# Reshaping a nanobody against a rhodanese-like protein

The starting design is a nanobody that sits across a strand, a helix and the adjoining loops of a rhodanese-like domain-containing protein from Bacillales. All structures here are computed, so every effect on binding is a prediction rather than a measurement.

Target: MEHQPLSVDNLVQKTKDKAPLVLLDVRDAEKFRTGSLQLDGVPLLHLPYAAMQEKNGLSELIANLPPEAQIVTVCTSGNKAEKAAALLREQGLTALSLNGGLTAWRKQNGEK

Starting nanobody: EVQLVESGGGLVQAGGSLRLSCVASGIGANLNLAAWYRQPPGNERDWVATIFGDSTNYADSVKGRFTVSRDNAKNTLYLQMNSLEPEDTATYYCWDIKRNIWGQGTLVTVSS

A model of the two together, with the target as the first chain:
Amino acid sequence: MEHQPLSVDNLVQKTKDKAPLVLLDVRDAEKFRTGSLQLDGVPLLHLPYAAMQEKNGLSELIANLPPEAQIVTVCTSGNKAEKAAALLREQGLTALSLNGGLTAWRKQNGEK
Amino acid sequence: EVQLVESGGGLVQAGGSLRLSCVASGIGANLNLAAWYRQPPGNERDWVATIFGDSTNYADSVKGRFTVSRDNAKNTLYLQMNSLEPEDTATYYCWDIKRNIWGQGTLVTVSS
């Protein structure tokens, strides 16, 4: 696999570099409502992984993302987010998962 | 040549409400993937809410108090802000994410 998950440090650096990031939280709606990662100047989108797997489940996302978007998929621990990133790459999108998910982010950035 | 114009800001006392508007104009204008951000005095811009097709997402700090909506016939994005707090004081910006275009901002001041 050529597409390594993105570390928390690399995500922070890409944000500082003003990379055209889009965060995509792929958890179910119940978990998303408890909160997600926020980055200044970076859109946060929600699309549950189960919805991505449905017929035409990516159509709206593909139609509306900026062409240069770098999608960072996020879930609790990173596993589902990597599966989501792979689906997005199959459609020709630039996508990487956040390694360690929200758990790693919160540990490094001052949340429990 | 898409342009975004925010309006509806002003001075309001804590507990009050305001409705902000963001009108998109120009050929090809739409707000199918758009966001509200705010910049408190002396701080960086913070994400407030995103609309993506029929899906809406909110920052934890505004959930339950703010509602984003879109009127496609008018190419207008709205932010209904209820139960305003002094911490909501900021210049509010509309962002057309697909085209990477920002409005000029509208100032909201919430007095205690």
């Amino acid at each position: 696999m050529e597409h390594q998950p993105l570390s928390v440090d690399n995500l922070v650096q890409k944000t500082k570099d003003k990379a055209p990031l889009v965060l995509l939280d792929v958890r179910d709606a119940e978990k998303f409502r408890t909160g997600s990662l926020q980055l200044d100047g970076v859109p946060l989108l929600h699309l549950p992984y189960a919805a991505m797997q449905e017929k035409n489940g990516l159509s709206e996302l593909i139609a509306n993302l900026p062409p240069e978007a770098q999608i960072v998929t996020v879930c609790t621990s990173g596993n589902k987010a990597e599966k989501a990133a792979a689906l997005l790459r199959e459609q020709g999108l630039t996508a990487l998962s956040l390694n360690g998910g929200l758990t790693a982010w919160r540990k490094q950035n001052g949340e429990k | 040549e898409v342009q975004l114009v925010e309006s509806g800001g002003g001075l309001v006392q804590a507990g009050g409400s305001l409705r902000l508007s963001c009108v998109a104009s120009g050929i090809g204008a739409n707000l199918n993937l758009a966001a509200w951000y705010r910049q408190p005095p002396g701080n960086e811009r913070d994400w407030v809410a995103t609309i993506f097709g029929d899906s809406t997402n909110y920052a934890d700090s505004v959930k339950g108090r703010f509602t984003v909506s879109r009127d496609n016939a008018k190419n207008t994005l709205y932010l209904q802000m209820n139960s305003l707090e002094p911490e909501d004081t900021a210049t509010y910006y509309c962002w057309d994410i697909k085209r990477n275009i920002w409005g000029q901002g509208t100032l909201v001041t919430v007095s205690s």

Numbering is sequential along each chain and follows no antibody scheme. The nanobody's Asn32 and Leu33 (CDR1), Phe52 (CDR2) and Lys98 (CDR3) gather around Asn64 on the target helix, while its Trp95 and Ile97 (CDR3) rest on target Pro43, just before the strand. Each mutant alters the nanobody that is currently the running best, and only improvements are carried forward.

## Mutant 1

Histidine goes in place of both Leu33, which touches target Leu45, Asn64 and Leu65, and Gly53, which grazes target Glu60. When these substitutions are introduced, predicted binding is weakened. No reliable pose emerges to explain why.

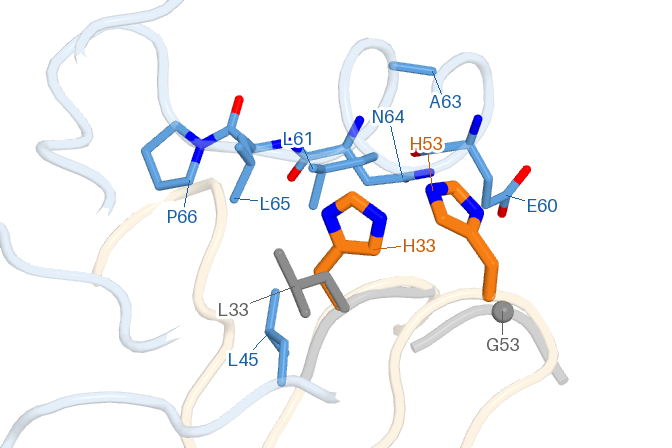
His33 and His53 overlaid on the earlier pose near target Leu45 and Glu60, with old side chains gray, new ones orange and target residues blue. Each close-up shows one of several predicted models, with close polar atoms joined by dashes; a bond that most other predictions lack is treated as absent in the text.

## Mutant 2

Tyrosine goes in place of the same Leu33, and phenylalanine in place of Lys98, which touches target Asn64 and hydrogen-bonds to the Ala63 backbone. The computed call: worse. The pose is uncertain, and the two effects cannot be separated here.

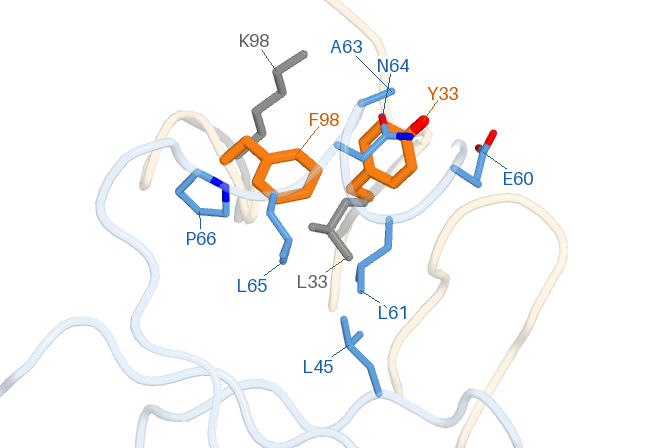
Tyr33 and Phe98 overlaid on the earlier pose near target Leu45 and Ala63.

## Mutant 3

Leucine goes in place of Gly53, the CDR2 residue grazing target Glu60. Against the running best, it is predicted to bind more strongly. Leu53 lies against Glu60, probably covering helix surface that glycine left open. Elsewhere, nanobody Asn57 gains a hydrogen bond to the target Leu44 backbone, while nanobody Tyr37, Trp47 and Trp95 give up contacts. Leu53 is kept.

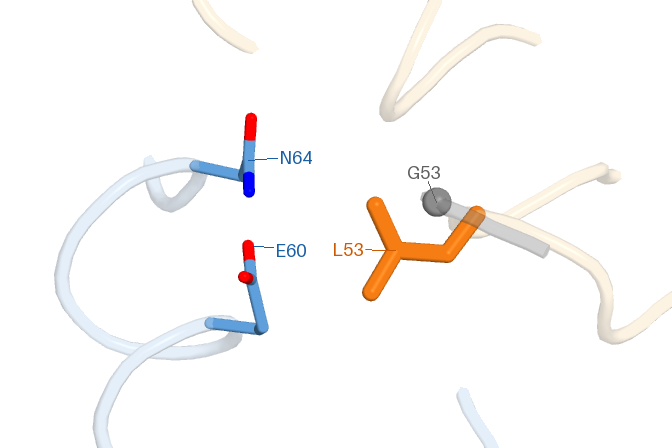
Leucine in place of Gly53, beside target Glu60 and Asn64.

## Mutant 4

Glutamine goes in place of Ser55, in CDR2, which only brushes target His46. For this mutant, predicted affinity rises. Gln55 rests on His46 and hydrogen-bonds to its backbone, suggesting that the longer side chain spans a gap serine could not. Gln55 is kept.

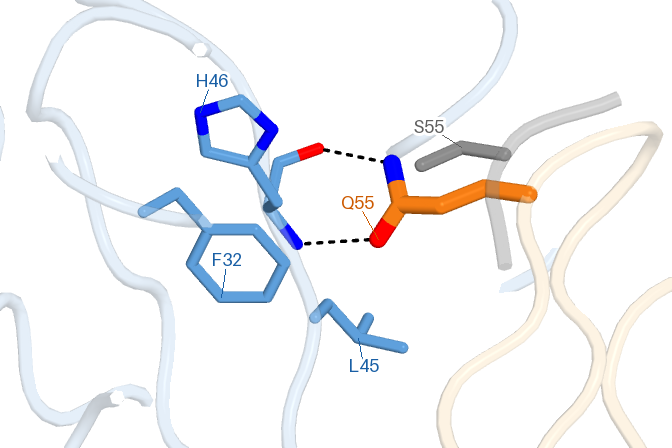
Glutamine in place of Ser55, beside target His46.

## Mutant 5

Glycine goes in place of Leu33, which now leans on target Leu45. By the model's reckoning, this is a weaker binder than the running best. Gly33 makes no lasting contact, and nanobody Ile97 loses its hold on target Pro43. Removing the side chain probably leaves a hydrophobic patch uncovered.

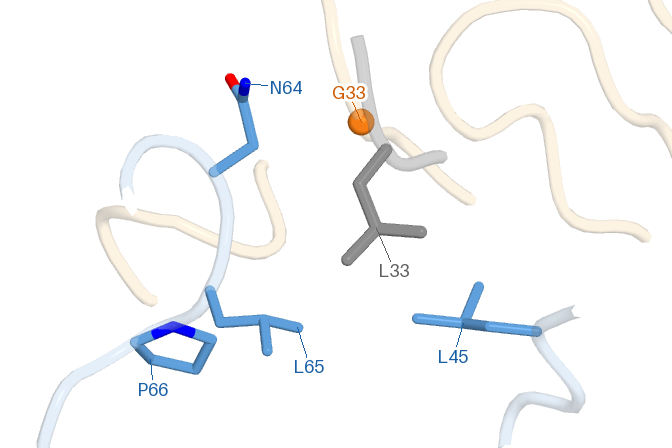
Glycine in place of Leu33, near target Leu45 and Leu65.

## Mutant 6

Threonine goes in place of Ile97, which sits against target Pro43. With this substitution, predicted binding is greatly weakened. Thr97 merely skims target Asn64 and Pro66, and new contact between nanobody Lys98 and target Ala63 does not compensate. A smaller, more polar side chain seems a poor partner for the proline ring.

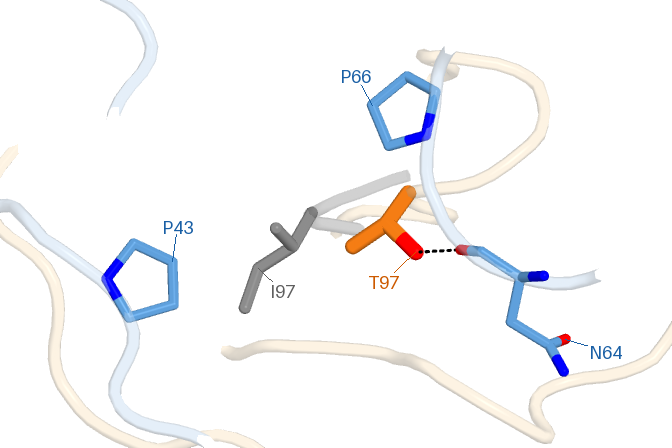
Threonine in place of Ile97, near target Pro43 and Pro66.

## Mutant 7

Phenylalanine alone goes in place of Lys98, which bonds to the target Ala63 backbone. The predicted verdict: worse. Phe98 lies along target Asn64, Leu65 and Pro66 but cannot donate that hydrogen bond, which apparently matters more than the added packing.

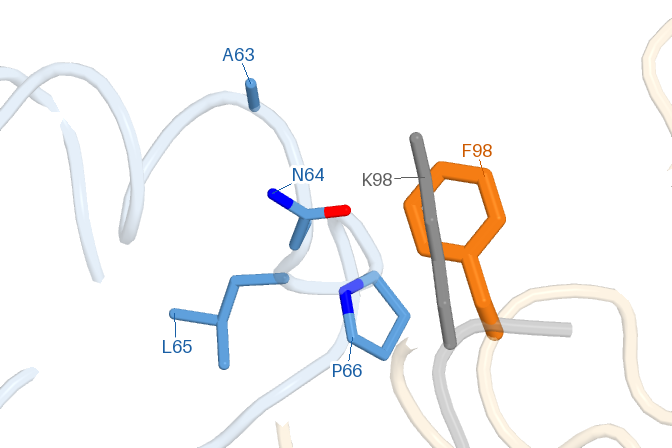
Phenylalanine in place of Lys98, beside target Ala63 through Pro66.

## Mutant 8

Tyrosine goes in place of Asn57, a CDR2 residue touching target Phe32, and aspartate in place of Trp95, which covers target Pro43. Against the running best, modeled binding is weaker. Tyr57 contacts target Phe32 and Leu45 and bonds to the His46 backbone, whereas Asp95 finds no steady partner. Losing tryptophan's nonpolar face may outweigh any gain, though neither substitution is isolated.

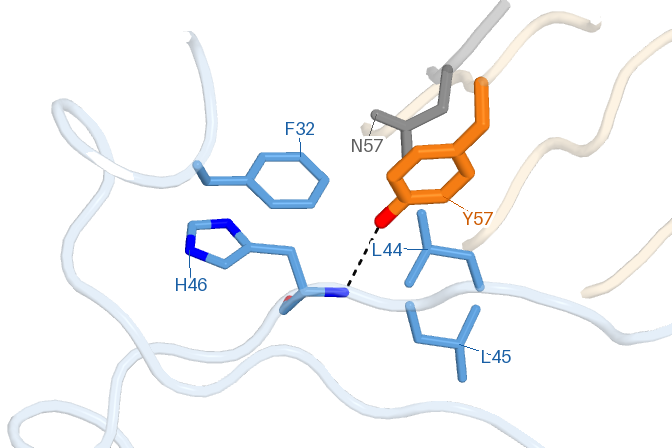
Tyrosine in place of Asn57, beside target Phe32, Leu45 and His46.

## Mutant 9

Asparagine goes in place of Leu53, which meets target Glu60, and tryptophan in place of Ile97, which meets target Pro43. Predicted affinity falls sharply. Without a dependable pose, contacts cannot explain the loss.

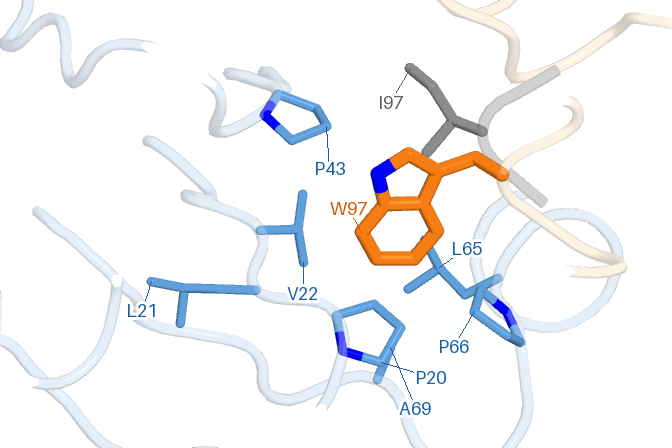
Tryptophan in place of Ile97, near target Pro20 and Pro43.

## Mutant 10

Serine goes in place of Leu33, on target Leu45, and tryptophan in place of Phe52, which nestles against target Leu45, Leu61 and Asn64. The model rates this a much weaker binder and leaves its pose unresolved. Lost hydrophobic contact and crowding by the larger ring are both plausible causes.

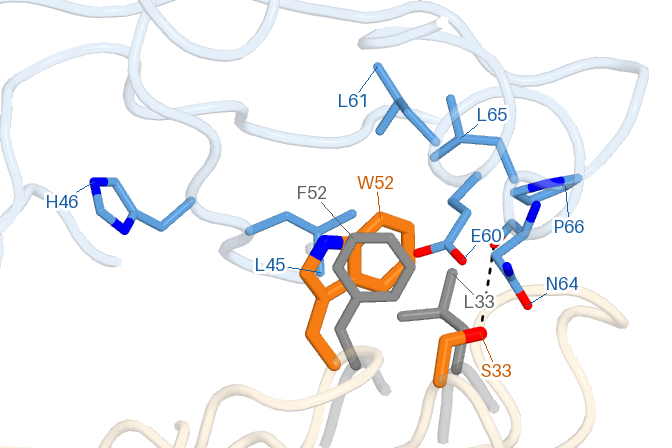
Ser33 and Trp52 near target Leu45, Leu61 and Asn64.

## Mutant 11

Glycine goes in place of Asn57, the neighbor of target Phe32. When it enters the running best, predicted binding is weakened. Gly57 holds no steady contact, and nanobody Glu44 lies close to target Asp40. Lost packing and repulsion between the acids may both contribute.

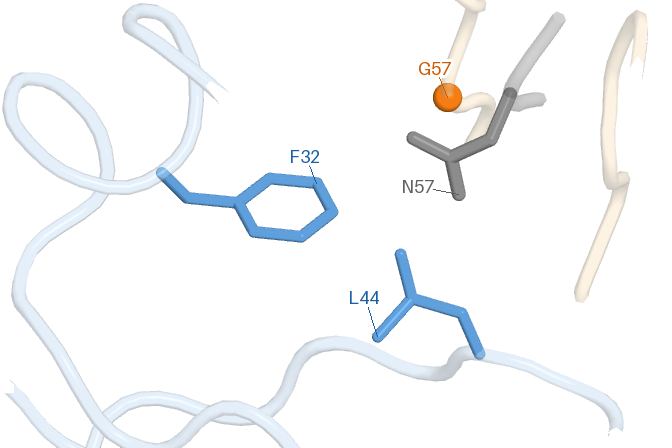
Glycine in place of Asn57, near target Phe32 and Leu44.

## Mutant 12

Proline goes in place of Leu33 and tyrosine in place of Phe52, both of which touch target Leu45. The computed call: far worse. No trustworthy pose results. Proline might distort CDR1, or tyrosine's hydroxyl might sit badly among the target's leucines.

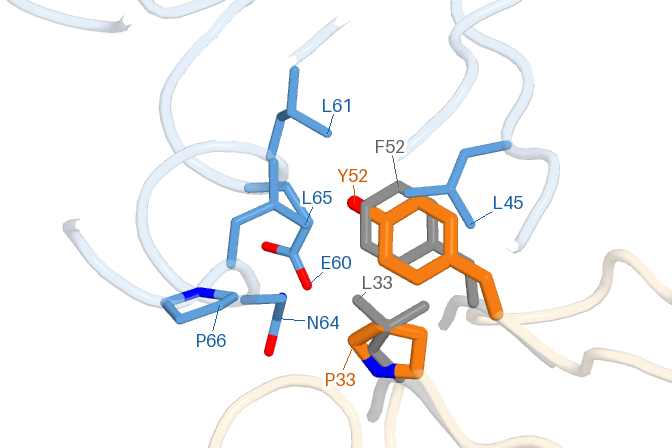
Pro33 and Tyr52 near target Leu45, Leu61 and Leu65.

## Mutant 13

Aspartate goes in place of Asn32, which touches and hydrogen-bonds to target Asn64. Compared with the running best, predicted binding is far weaker. Asp32 scarcely reaches Asn64, and nanobody Asp46 comes near the like-charged target Asp40. Since size hardly changes, the likely cause is trading an amide, which can donate hydrogen bonds, for a negative charge.

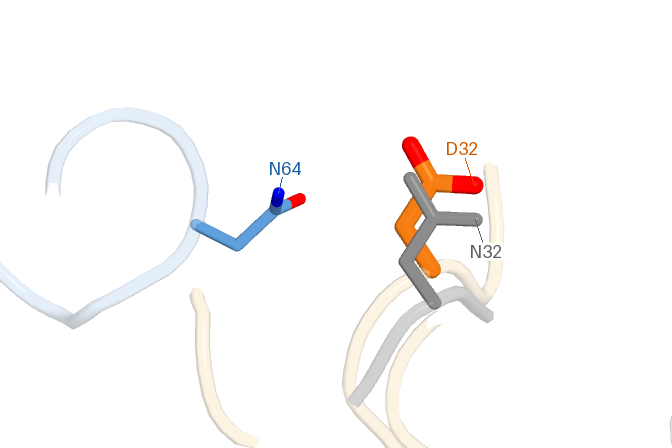
Aspartate in place of Asn32, near target Asn64.

## Mutant 14

Phenylalanine goes in place of Leu33, on target Leu45, and arginine in place of Lys98, on target Ala63 and Asn64. For this mutant, computed affinity rises. Phe33 spreads across target Val22, Pro43, Leu45, Leu65 and Pro66, apparently filling a hydrophobic hollow. Arg98 bonds to the backbones of target Ala63 and Leu65 and touches Asn64, Leu65 and Pro67. Either could contribute, and both are kept.

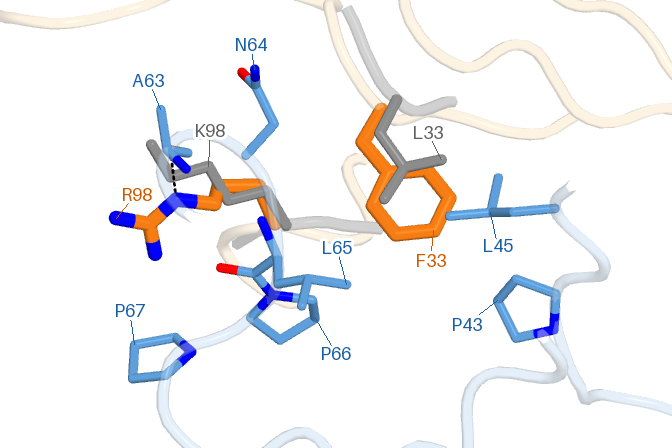
Phe33 and Arg98 beside target Pro43, Leu45, Ala63 and Leu65.

## Mutant 15

Glutamine goes in place of Asn57, now bonded to the target Leu44 backbone, and arginine in place of Asn100, a CDR3 residue without a steady target partner. By the model's reckoning, this is a stronger binder. Gln57 retains the bond and adds packing against Leu44, while Arg100 forms a salt bridge with target Glu68; both plausibly help. Nanobody Trp47 gains contact with target Asp40 and Gly41, though nanobody Arg98 loses its packing against target Leu65 and Pro67. Both substitutions are kept.

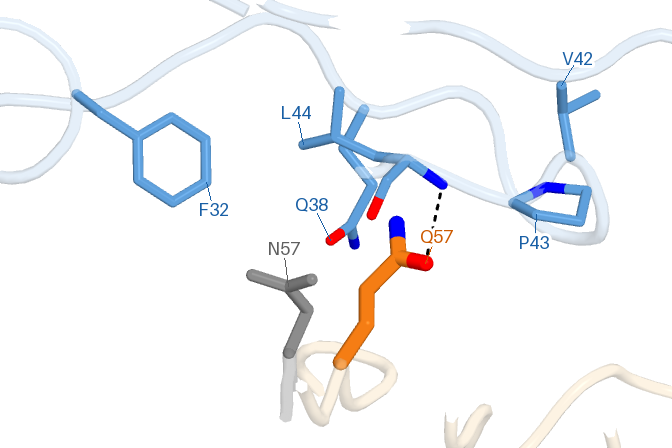
Glutamine in place of Asn57, beside target Leu44.

## Mutant 16

Valine goes in place of Gln55, bonded to the target His46 backbone, and lysine in place of Arg98, bonded to the target Ala63 and Leu65 backbones. With both introduced, predicted binding is greatly weakened. The pose is unreliable, but valine's short, nonpolar side chain could not reproduce glutamine's hydrogen bond, which may explain the loss.

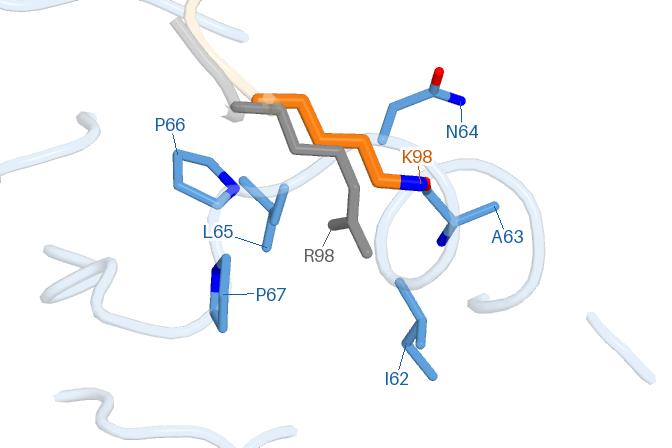
Lysine in place of Arg98, near target Ala63 and Leu65.

## Mutant 17

Tryptophan goes in place of Ile97, now only brushing target Pro43 and Pro66, and lysine again in place of Arg98, on the end of the target helix. The predicted call: no real difference. Trp97 rests on target Pro20 and Pro43, while Lys98 keeps the bond to target Ala63 but not Leu65. There appears to be room for a large ring, but the running best stands.

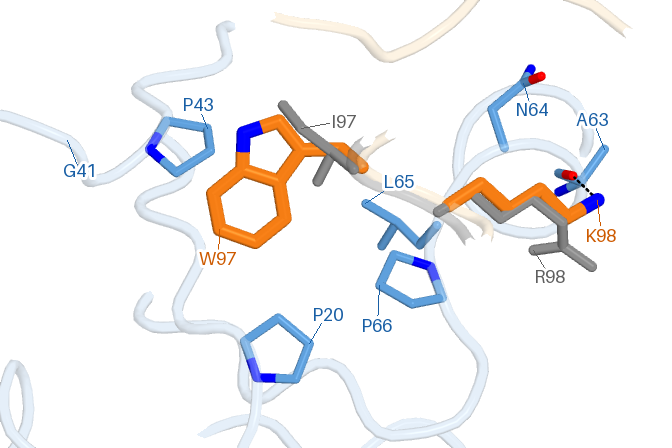
Trp97 and Lys98 beside target Pro20, Pro43 and Ala63.

## Mutant 18

Leucine goes in place of Phe52, against target Leu45, Leu61 and Asn64, and histidine in place of Gln57, bonded to target Leu44. Against the running best, modeled binding is far weaker. No convincing pose appears, so poorer packing or a lost hydrogen bond remains conjecture.

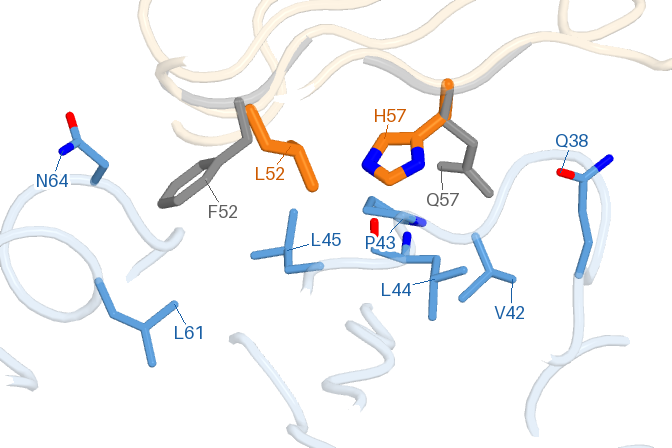
Leu52 and His57 overlaid on the earlier pose near target Leu44 and Leu61.

## Mutant 19

Lysine alone goes in place of Arg98, the partner of the target Ala63 and Leu65 backbones. Predicted affinity stays about level, and arginine remains. Lys98 still bonds to target Ala63 and touches Asn64, so the Leu65 bond seems dispensable. By inference, Phe33 probably drives the gain in mutant 14, and Val55 the loss in mutant 16.

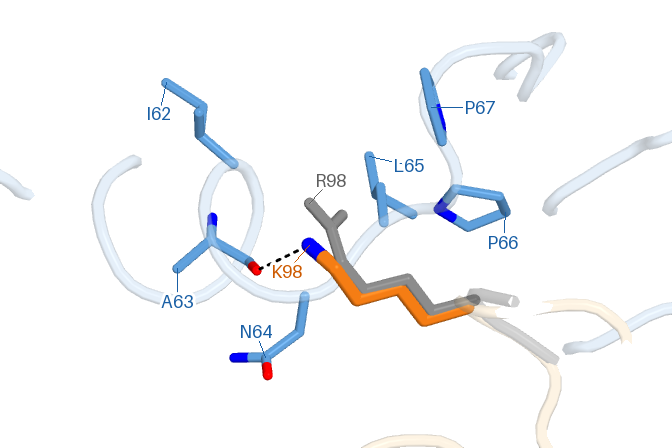
Lysine in place of Arg98, beside target Ala63 and Asn64.

## What the target wants

The best design is mutant 15, predicted to bind far better than the start and modeled with a confident interface. It carries Phe33, Leu53, Gln55, Gln57, Arg98 and Arg100.

Final nanobody: EVQLVESGGGLVQAGGSLRLSCVASGIGANLNFAAWYRQPPGNERDWVATIFLDQTQYADSVKGRFTVSRDNAKNTLYLQMNSLEPEDTATYYCWDIRRRIWGQGTLVTVSS

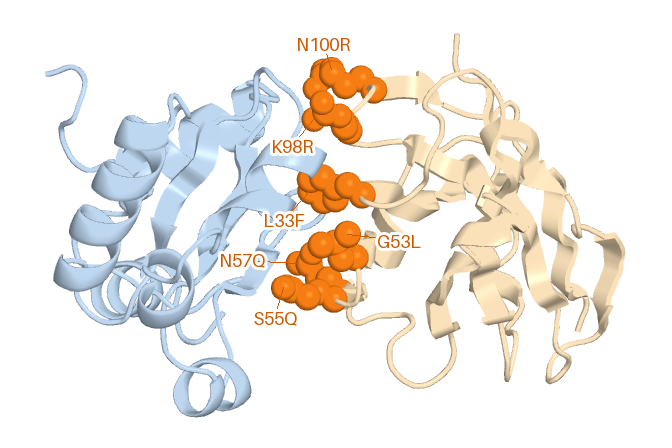
The final complex, with the target pale blue, the nanobody pale orange and the changed side chains as orange spheres.

The predictions favor a hydrophobic center, with phenylalanines at nanobody positions 33 and 52 around target Leu45, leucine at 53 against the helix, and bulky nonpolar residues at 97 and probably 95.

Around that center, they favor side chains that can donate hydrogen bonds: asparagine at 32 for target Asn64, glutamines at 55 and 57 for the strand's backbone, and lysine or arginine at 98 for the target Ala63 backbone. Arginine at 100 complements target Glu68, although its benefit is seen only together with Gln57.

They disfavor glycine at 33 or 57, aspartate at 32, threonine at 97 and phenylalanine at 98. Every replacement of Phe52 also fares much worse, though always alongside another substitution, so keeping that ring is the cautious choice.